Designing a helical minibinder for acyl carrier protein

The binder covers a mostly helical face of acyl carrier protein, where exposed leucines lie among serines and acidic side chains. It is a 75-residue minibinder that meets this surface with two helices. Structures and outcomes alike come from computation, so they are plausible predictions that no experiment has checked.

Target sequence: MTAAPFTLDDLKRVLLEGSGAPEGVDLDAADVPDTEFEQLGYDSLALLETASRIEREYGIELDESVVGDATTPRAFVAAVAAHAA

Starting binder: SRLGREFWAAAKALLADYERSLRKADERTAGRSARAQRRLRQRVKRLFLHQEEMLQRAYRAAVRAERRRNGLPPQ

The predicted pose of the binder on its target:
């Protein structure tokens, strides 16, 4: 079975299932993919929980690039996709 | 990188400790108010955030030291 690519919609789902949306944040807003996680209200705990859930659900091994270097949703998705190869 | 993979492994270990501590917090507050449970869980979260900060500082220090040994400018 060919795994589907990891998308922004996948990230939104995982974030909602784990931490949920921060107060007053619409994860579907057009500027969200390029807004830093900290500005959206996600802390390091939320990001680590998200990355760990992705590892388990998609069966991939992530590294520091996903939580250290990928500060926006778009960058996070790109980093995850690079590891899913 | 090797340092990055070690950092990620350590971060996951901290997350596992956090999840274990949350379960213990819920056991301690069984039969108490939801407010008491939320307060204890927040104390557990504050400890995790502190430990993660210390891990980040250690990681950055290790990266700086490796760069110095290799003749690179500091980050």
């Amino acid at each position: 079975m060919t795994a589907a690519p990891f998308t922004l919609d996948d990230l939104k789902r995982v974030l909602l299932e784990g931490s949920g949306a921060p107060e007053g944040v619409d994860l579907d807003a057009a500027d969200v993919p390029d807004t830093e996680f900290e500005q959206l209200g996600y802390d390091s705990l939320a990001l680590l929980e998200t990355a760990s859930r992705i590892e388990r659900e998609y069966g991939i091994e992530l590294d520091e690039s996903v939580v250290g270097d990928a500060t926006t949703p778009r960058a996070f998705v790109a980093a995850v996709a690079a590891h899913a190869a | 990188s090797r340092l990055g993979r070690e950092f990620w492994a350590a971060a996951k270990a901290l997350l596992a400790d956090y999840e274990r501590s949350l379960r213990k917090a819920d056991e301690r507050t069984a039969g108490r108010s939801a407010r008491a449970q939320r307060r204890l869980r927040q104390r557990v979260k504050r400890l995790f955030l502190h430990q993660e900060e210390m891990l980040q500082r250690a990681y950055r220090a290790a990266v700086r030291a490796e760069r110095r040994r290799n003749g690179l400018p500091p980050q």

Target residues are always labelled as such, and all others belong to the binder. On helix 1, W8 lies against target L48, A51, L62, D63 and V67, and hydrogen bonds to target E55 and the backbone of target L62. Nearby, K12 pairs with target E55. Helix 2 covers target D43, S44, L45 and L48. Each variant is made from the baseline, the best design so far, and compared with it.

Variant 1. R5N and L49K alter two fringe positions: R5 on helix 1 grazes target D63 and E64, and L49 on helix 2 grazes target D43, S44 and L45. Predicted binding is reduced. The binder sits differently, and neither new residue keeps a steady contact. Losing a positive charge near two acids may contribute, but the mutations are not separated here.

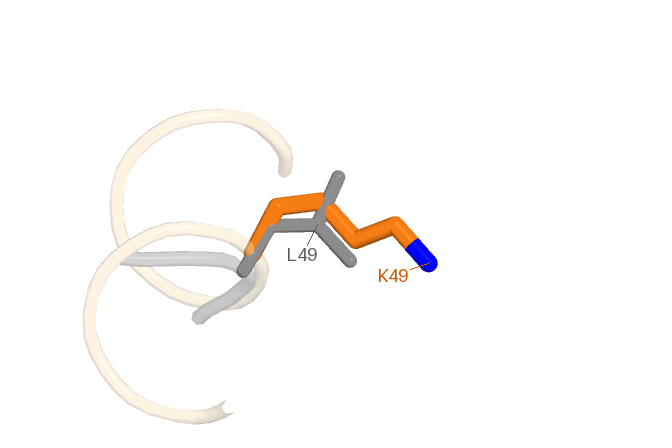
L49K, with the old binder laid onto the new pose; close-ups show the old side chain in gray, the new one in orange and any target residues in blue. Throughout, dashed lines are the polar contacts of just the one model drawn; the text goes by what most predictions agree on, which may be fewer bonds.

Variant 2. L15Y enlarges a helix 1 residue that rests on target E49, while Y59E replaces a helix 2 tyrosine that brushes target E64. The pair is predicted to be neutral and is not kept. The binder shifts, leaving both new residues without a lasting partner. The contacts do not explain why this costs nothing.

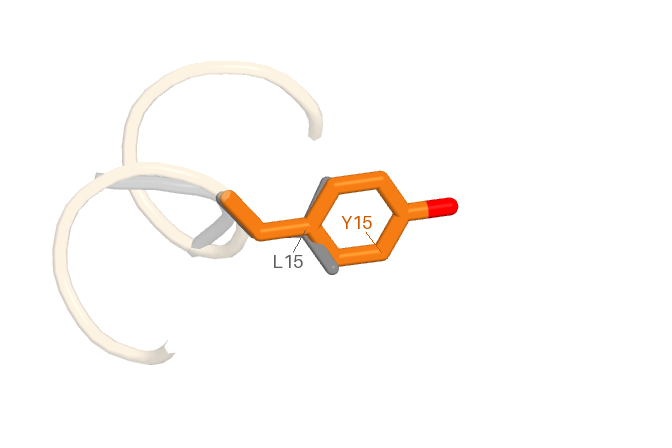
L15Y, with the old binder laid onto the new pose.

Variant 3. R5S alone shortens the arginine at the edge of target D63 and E64. The variant is expected to be a weaker binder, and it cannot be placed reliably on the target. Both variants that remove this charge fare worse, suggesting that R5 attracts the acidic patch despite little direct contact.

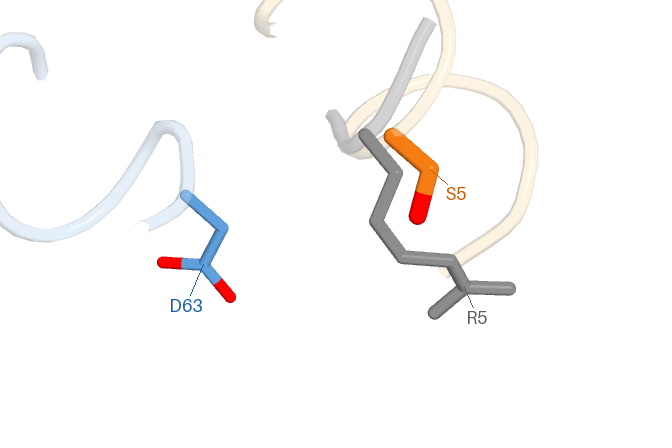
R5S beside target D63, with the variant laid onto the earlier pose.

Variant 4. K45L replaces a helix 2 lysine that forms a salt bridge with target D43 and leans on target L45. It comes with L49H, at the rim of the same patch. Together they are predicted to destabilize the complex. No dependable arrangement emerges, and the missing salt bridge is a plausible cause, though H49 may share responsibility.

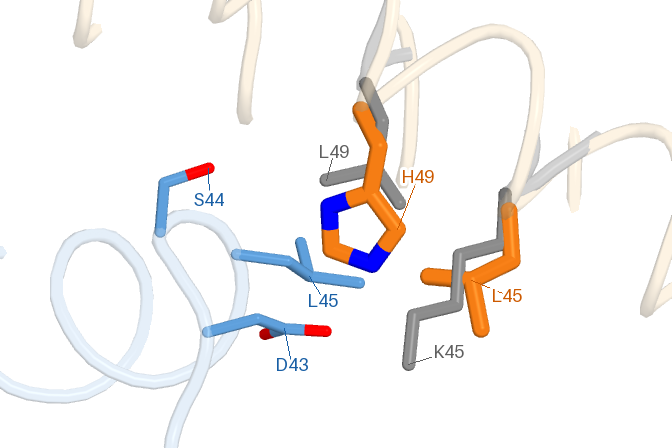
K45L and L49H with target D43, S44 and L45, the variant laid onto the earlier pose.

Variant 5. S1Y changes the terminal loop residue, which skims target E64, and L49W enlarges the leucine bordering target D43, S44 and L45. The combination is predicted to be deleterious. The binder's placement is again uncertain, so crowding by either new ring is only a guess.

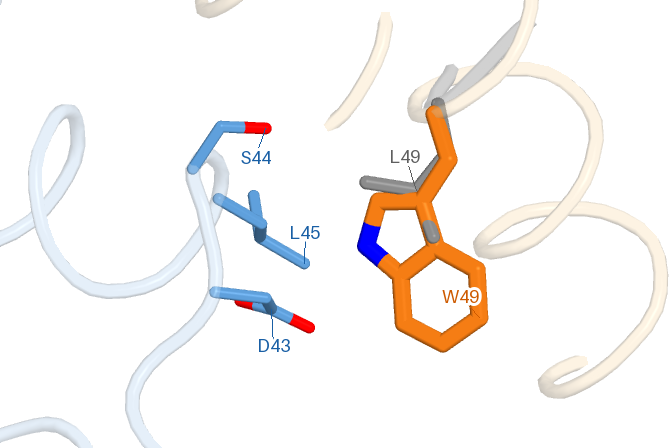
L49W with target D43, S44 and L45, the variant laid onto the earlier pose.

Variant 6. Y18F removes the hydroxyl from a helix 1 ring lying on target L45, and F48V shrinks a helix 2 residue touching target L45 and L48. Predicted binding is essentially unchanged, so the baseline stands. Both new residues meet target L45, and L49 settles onto target D43 and L45, while K45 loses its contact with target L45. This nonpolar cluster seems able to redistribute its packing.

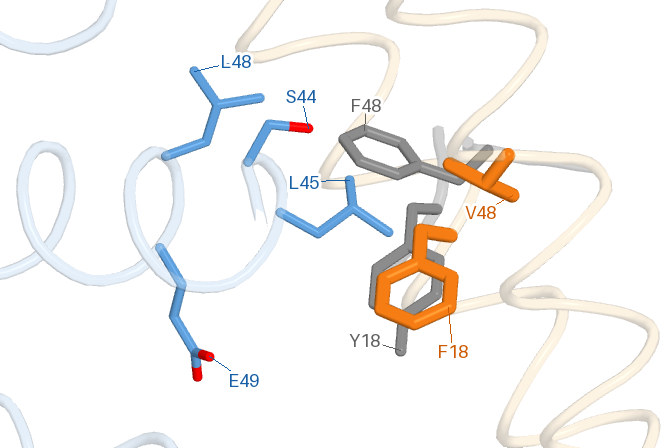
F48V and Y18F with target S44, L45, L48 and E49.

Variant 7. F48L trims the same ring over target L45 and L48, and E52A removes a helix 2 hydrogen bond to target S44. The pair is predicted to be neutral and is set aside. Both new residues only brush target L45. W8 trades packing on target L62 for target S52, L49 gains target D43, and K45 slips off target L45. Apparently neither the ring nor the hydrogen bond is essential.

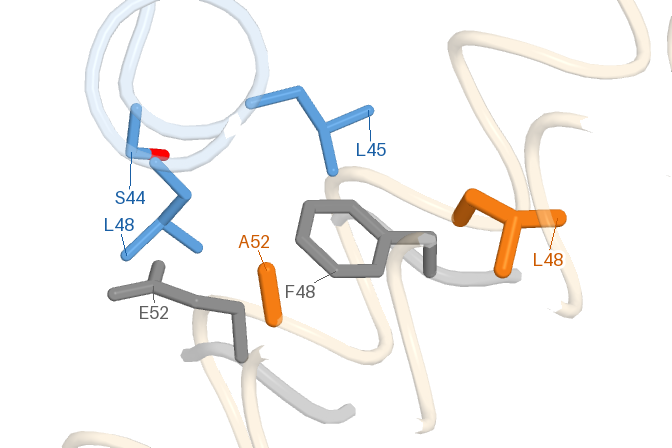
F48L and E52A with target S44, L45 and L48.

Variant 8. E52F puts an aromatic ring in place of the glutamate that hydrogen bonds to target S44. It is predicted to strengthen binding and becomes the baseline. F52 now lies against target S44. The ring probably adds buried surface while removing a negative charge from beside an acidic target. Alanine brings no gain in variant 7, hinting that size matters, although F48L clouds that comparison.

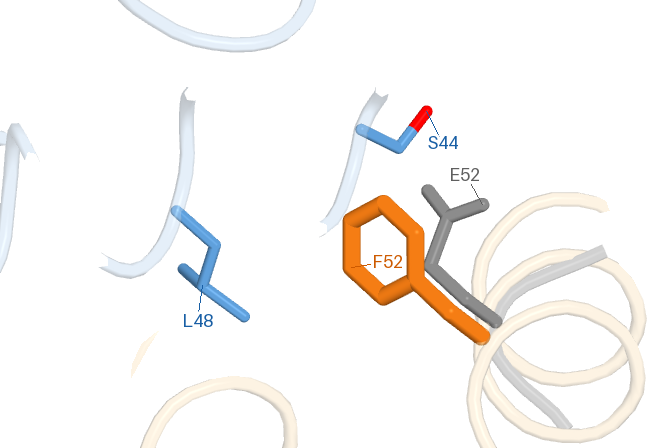
E52F with target S44 and L48.

Variant 9. K12M replaces the lysine paired with target E55, and L15H replaces a leucine that now contacts target L48 and E49. This variant is expected to be a weaker binder. It docks differently, with neither new residue holding the target. Losing a salt bridge and a nonpolar contact together may loosen helix 1.

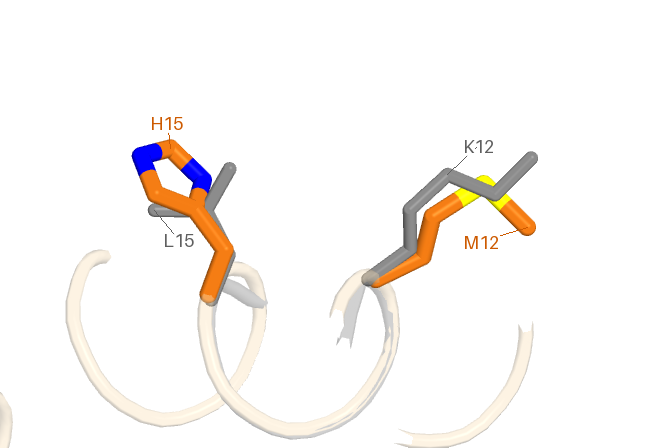
L15H and K12M, with the old binder laid onto the new pose.

Variant 10. E19Q neutralizes a helix 1 residue with no regular target partner, while K45H replaces the lysine on target D43 and L45. Predicted binding is reduced. The binder moves, and neither Q19 nor H45 engages steadily. Histidine, shorter and mostly uncharged, is probably a poor partner for target D43, though its effect is not isolated.

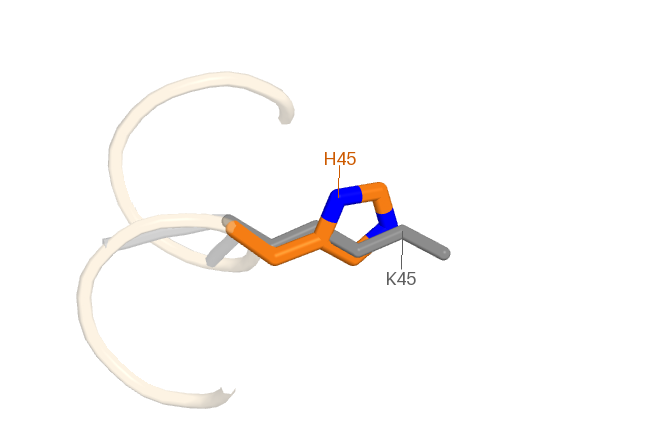
K45H, with the old binder laid onto the new pose.

Variant 11. L15V shortens the side chain on target L48 and E49, and K45R offers target D43 and L45 a different basic residue. The pair is predicted to stabilize the complex, and both enter the baseline. V15 keeps those contacts and adds target S52, while R45 preserves the salt bridge and packing. Elsewhere, E19 pairs with target R56, L49 meets target L45, and Q56 hydrogen bonds to target S44. F48 loses its packing, and W8 no longer lies against target E55. Arginine's broad charged group may hold the aspartate better, but either mutation could drive the gain.

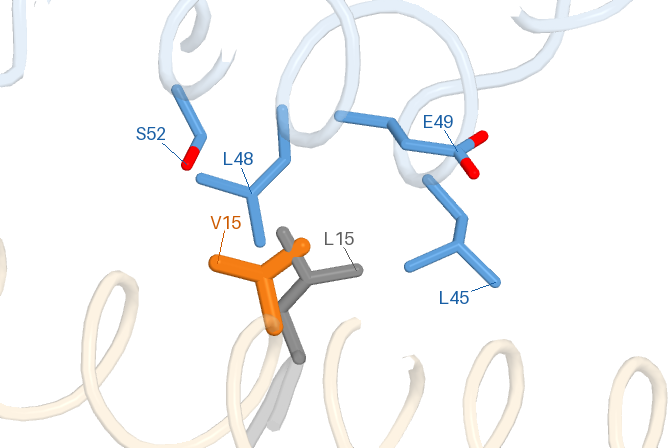
L15V with target L45, L48, E49 and S52.

Variant 12. V15L restores leucine where valine touches target L48, E49 and S52, and A36E adds an acid at a helix 2 position with no steady target contact. Predicted binding is improved, and both are carried forward. L15 rests on target L48 and E49, E36 stays unengaged, and the bridge from E19 to target R56 disappears. Leucine may fit better, or E36 may favor the helix in its arginine-rich stretch. The contacts do not settle the question.

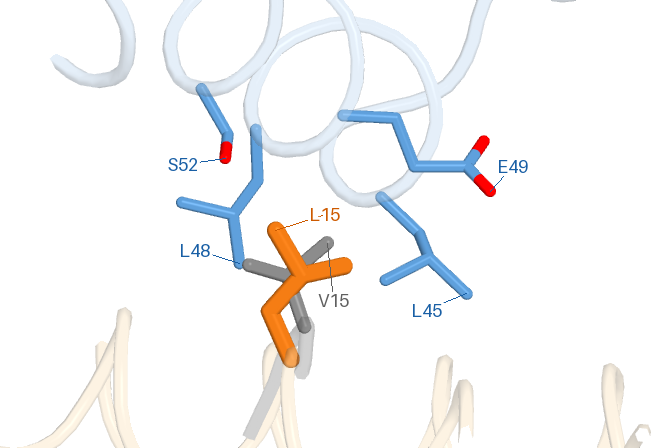
V15L with target L45, L48, E49 and S52.

Variant 13. L15E and F52N put polar groups in place of the leucine on target L48 and E49 and the ring that now spans target S44 and L48. The variant is expected to be a much weaker binder. It takes another position, where neither new residue keeps a partner. Likely causes are the loss of nonpolar cover for target L48 and repulsion between E15 and target E49.

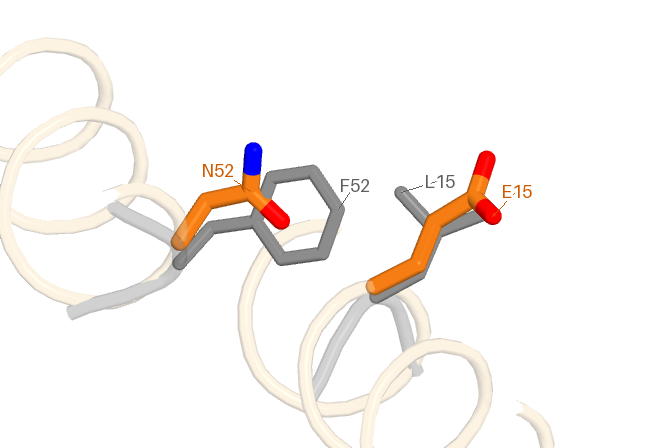
F52N and L15E, with the old binder laid onto the new pose.

Variant 14. L15K alone puts a positive charge where leucine meets target L48 and E49. It is predicted to be strongly deleterious. K15 reaches both residues but forms no salt bridge. F52 loses target L48 and Q56 loses its bond to target S44, although F48 regains target L45. Partly burying an unpaired charge is probably costly, even with an acid close by.

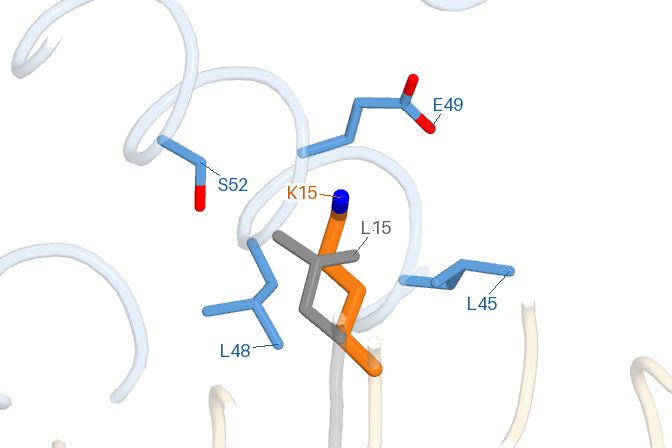
L15K with target L45, L48, E49 and S52.

Variant 15. A11V enlarges a small helix 1 residue sitting on target L48, and R45W replaces the arginine on target D43 and L45. The pair is predicted to destabilize the complex greatly. The binder is repositioned, with no sustained contact from either residue. Valine may crowd a tight spot, and tryptophan cannot form the salt bridge, but their shares are unknown.

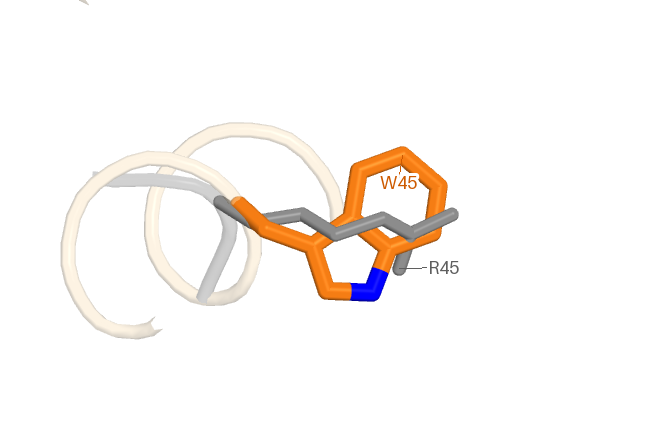
R45W, with the old binder laid onto the new pose.

Variant 16. L15K again replaces the leucine on target L48 and E49, now with F52Y adding a hydroxyl to the ring on target S44 and L48. Predicted binding is sharply reduced. Both positions keep their neighbors, but K15 lies near the like charge of target R56. F7 loses target V67, W8 loses target E64 and Q56 loses its bond to target S44, while F48 gains target L45. L15K alone causes a large predicted loss, so this says little about tyrosine.

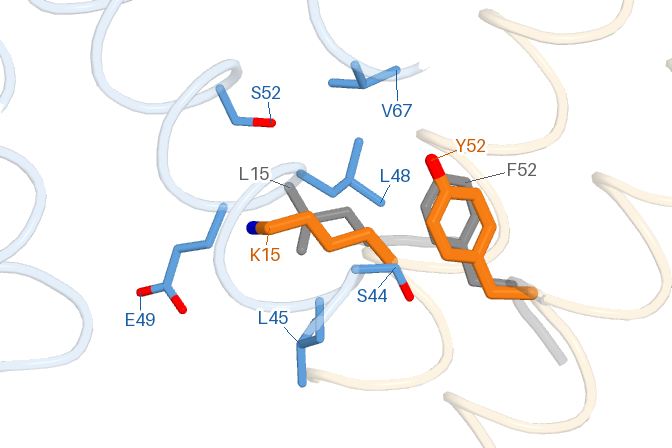
L15K and F52Y with target S44, L45, L48, E49, S52 and V67.

Variant 17. L49A cuts back a leucine that now rests on target D43 and L45. The mutation is predicted to be neutral and is not adopted. A49 still touches target L45, suggesting that the longer side chain adds little.

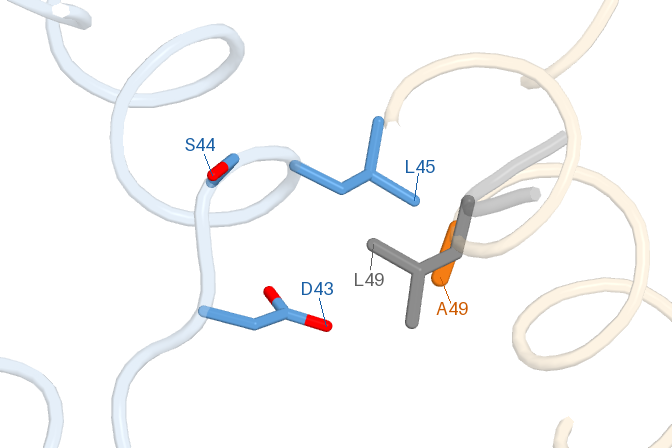
L49A with target D43, S44 and L45.

The best design overall is variant 12, which differs from the start by A36E, K45R and E52F. It is expected to be a much stronger binder than the starting design, and its interface is modelled with confidence.

Final binder: SRLGREFWAAAKALLADYERSLRKADERTAGRSAREQRRLRQRVRRLFLHQFEMLQRAYRAAVRAERRRNGLPPQ

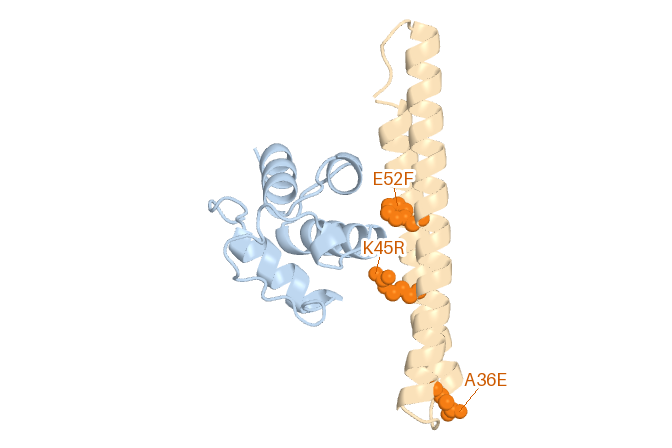
The final complex, with the target pale blue, the binder pale orange and side chains that differ from the start as orange spheres.

The predictions favor a binder that covers target L45 and L48 with nonpolar side chains and meets the flanking acids with positive ones. W8, A11, L15 and F52 surround target L48, Y18 and L49 rest on target L45, and F7 reaches target E64 and V67. W8 has the broadest reach, although no variant tests it. The clearest preferences are phenylalanine over glutamate at position 52 and an uncharged side chain, such as leucine or valine, at position 15. Around this center, the favored design pairs K12 with target E55, R45 with target D43 and Q56 with target S44, and keeps R5.

Positions 48 and 49 appear to tolerate smaller nonpolar residues. The predictions argue against a charge at position 15 and against removing R5. Less certainly, because these mutations come only in pairs, they also disfavor losing the positive charge at 12 or 45, enlarging A11, or placing a bulky aromatic or polar residue at 49.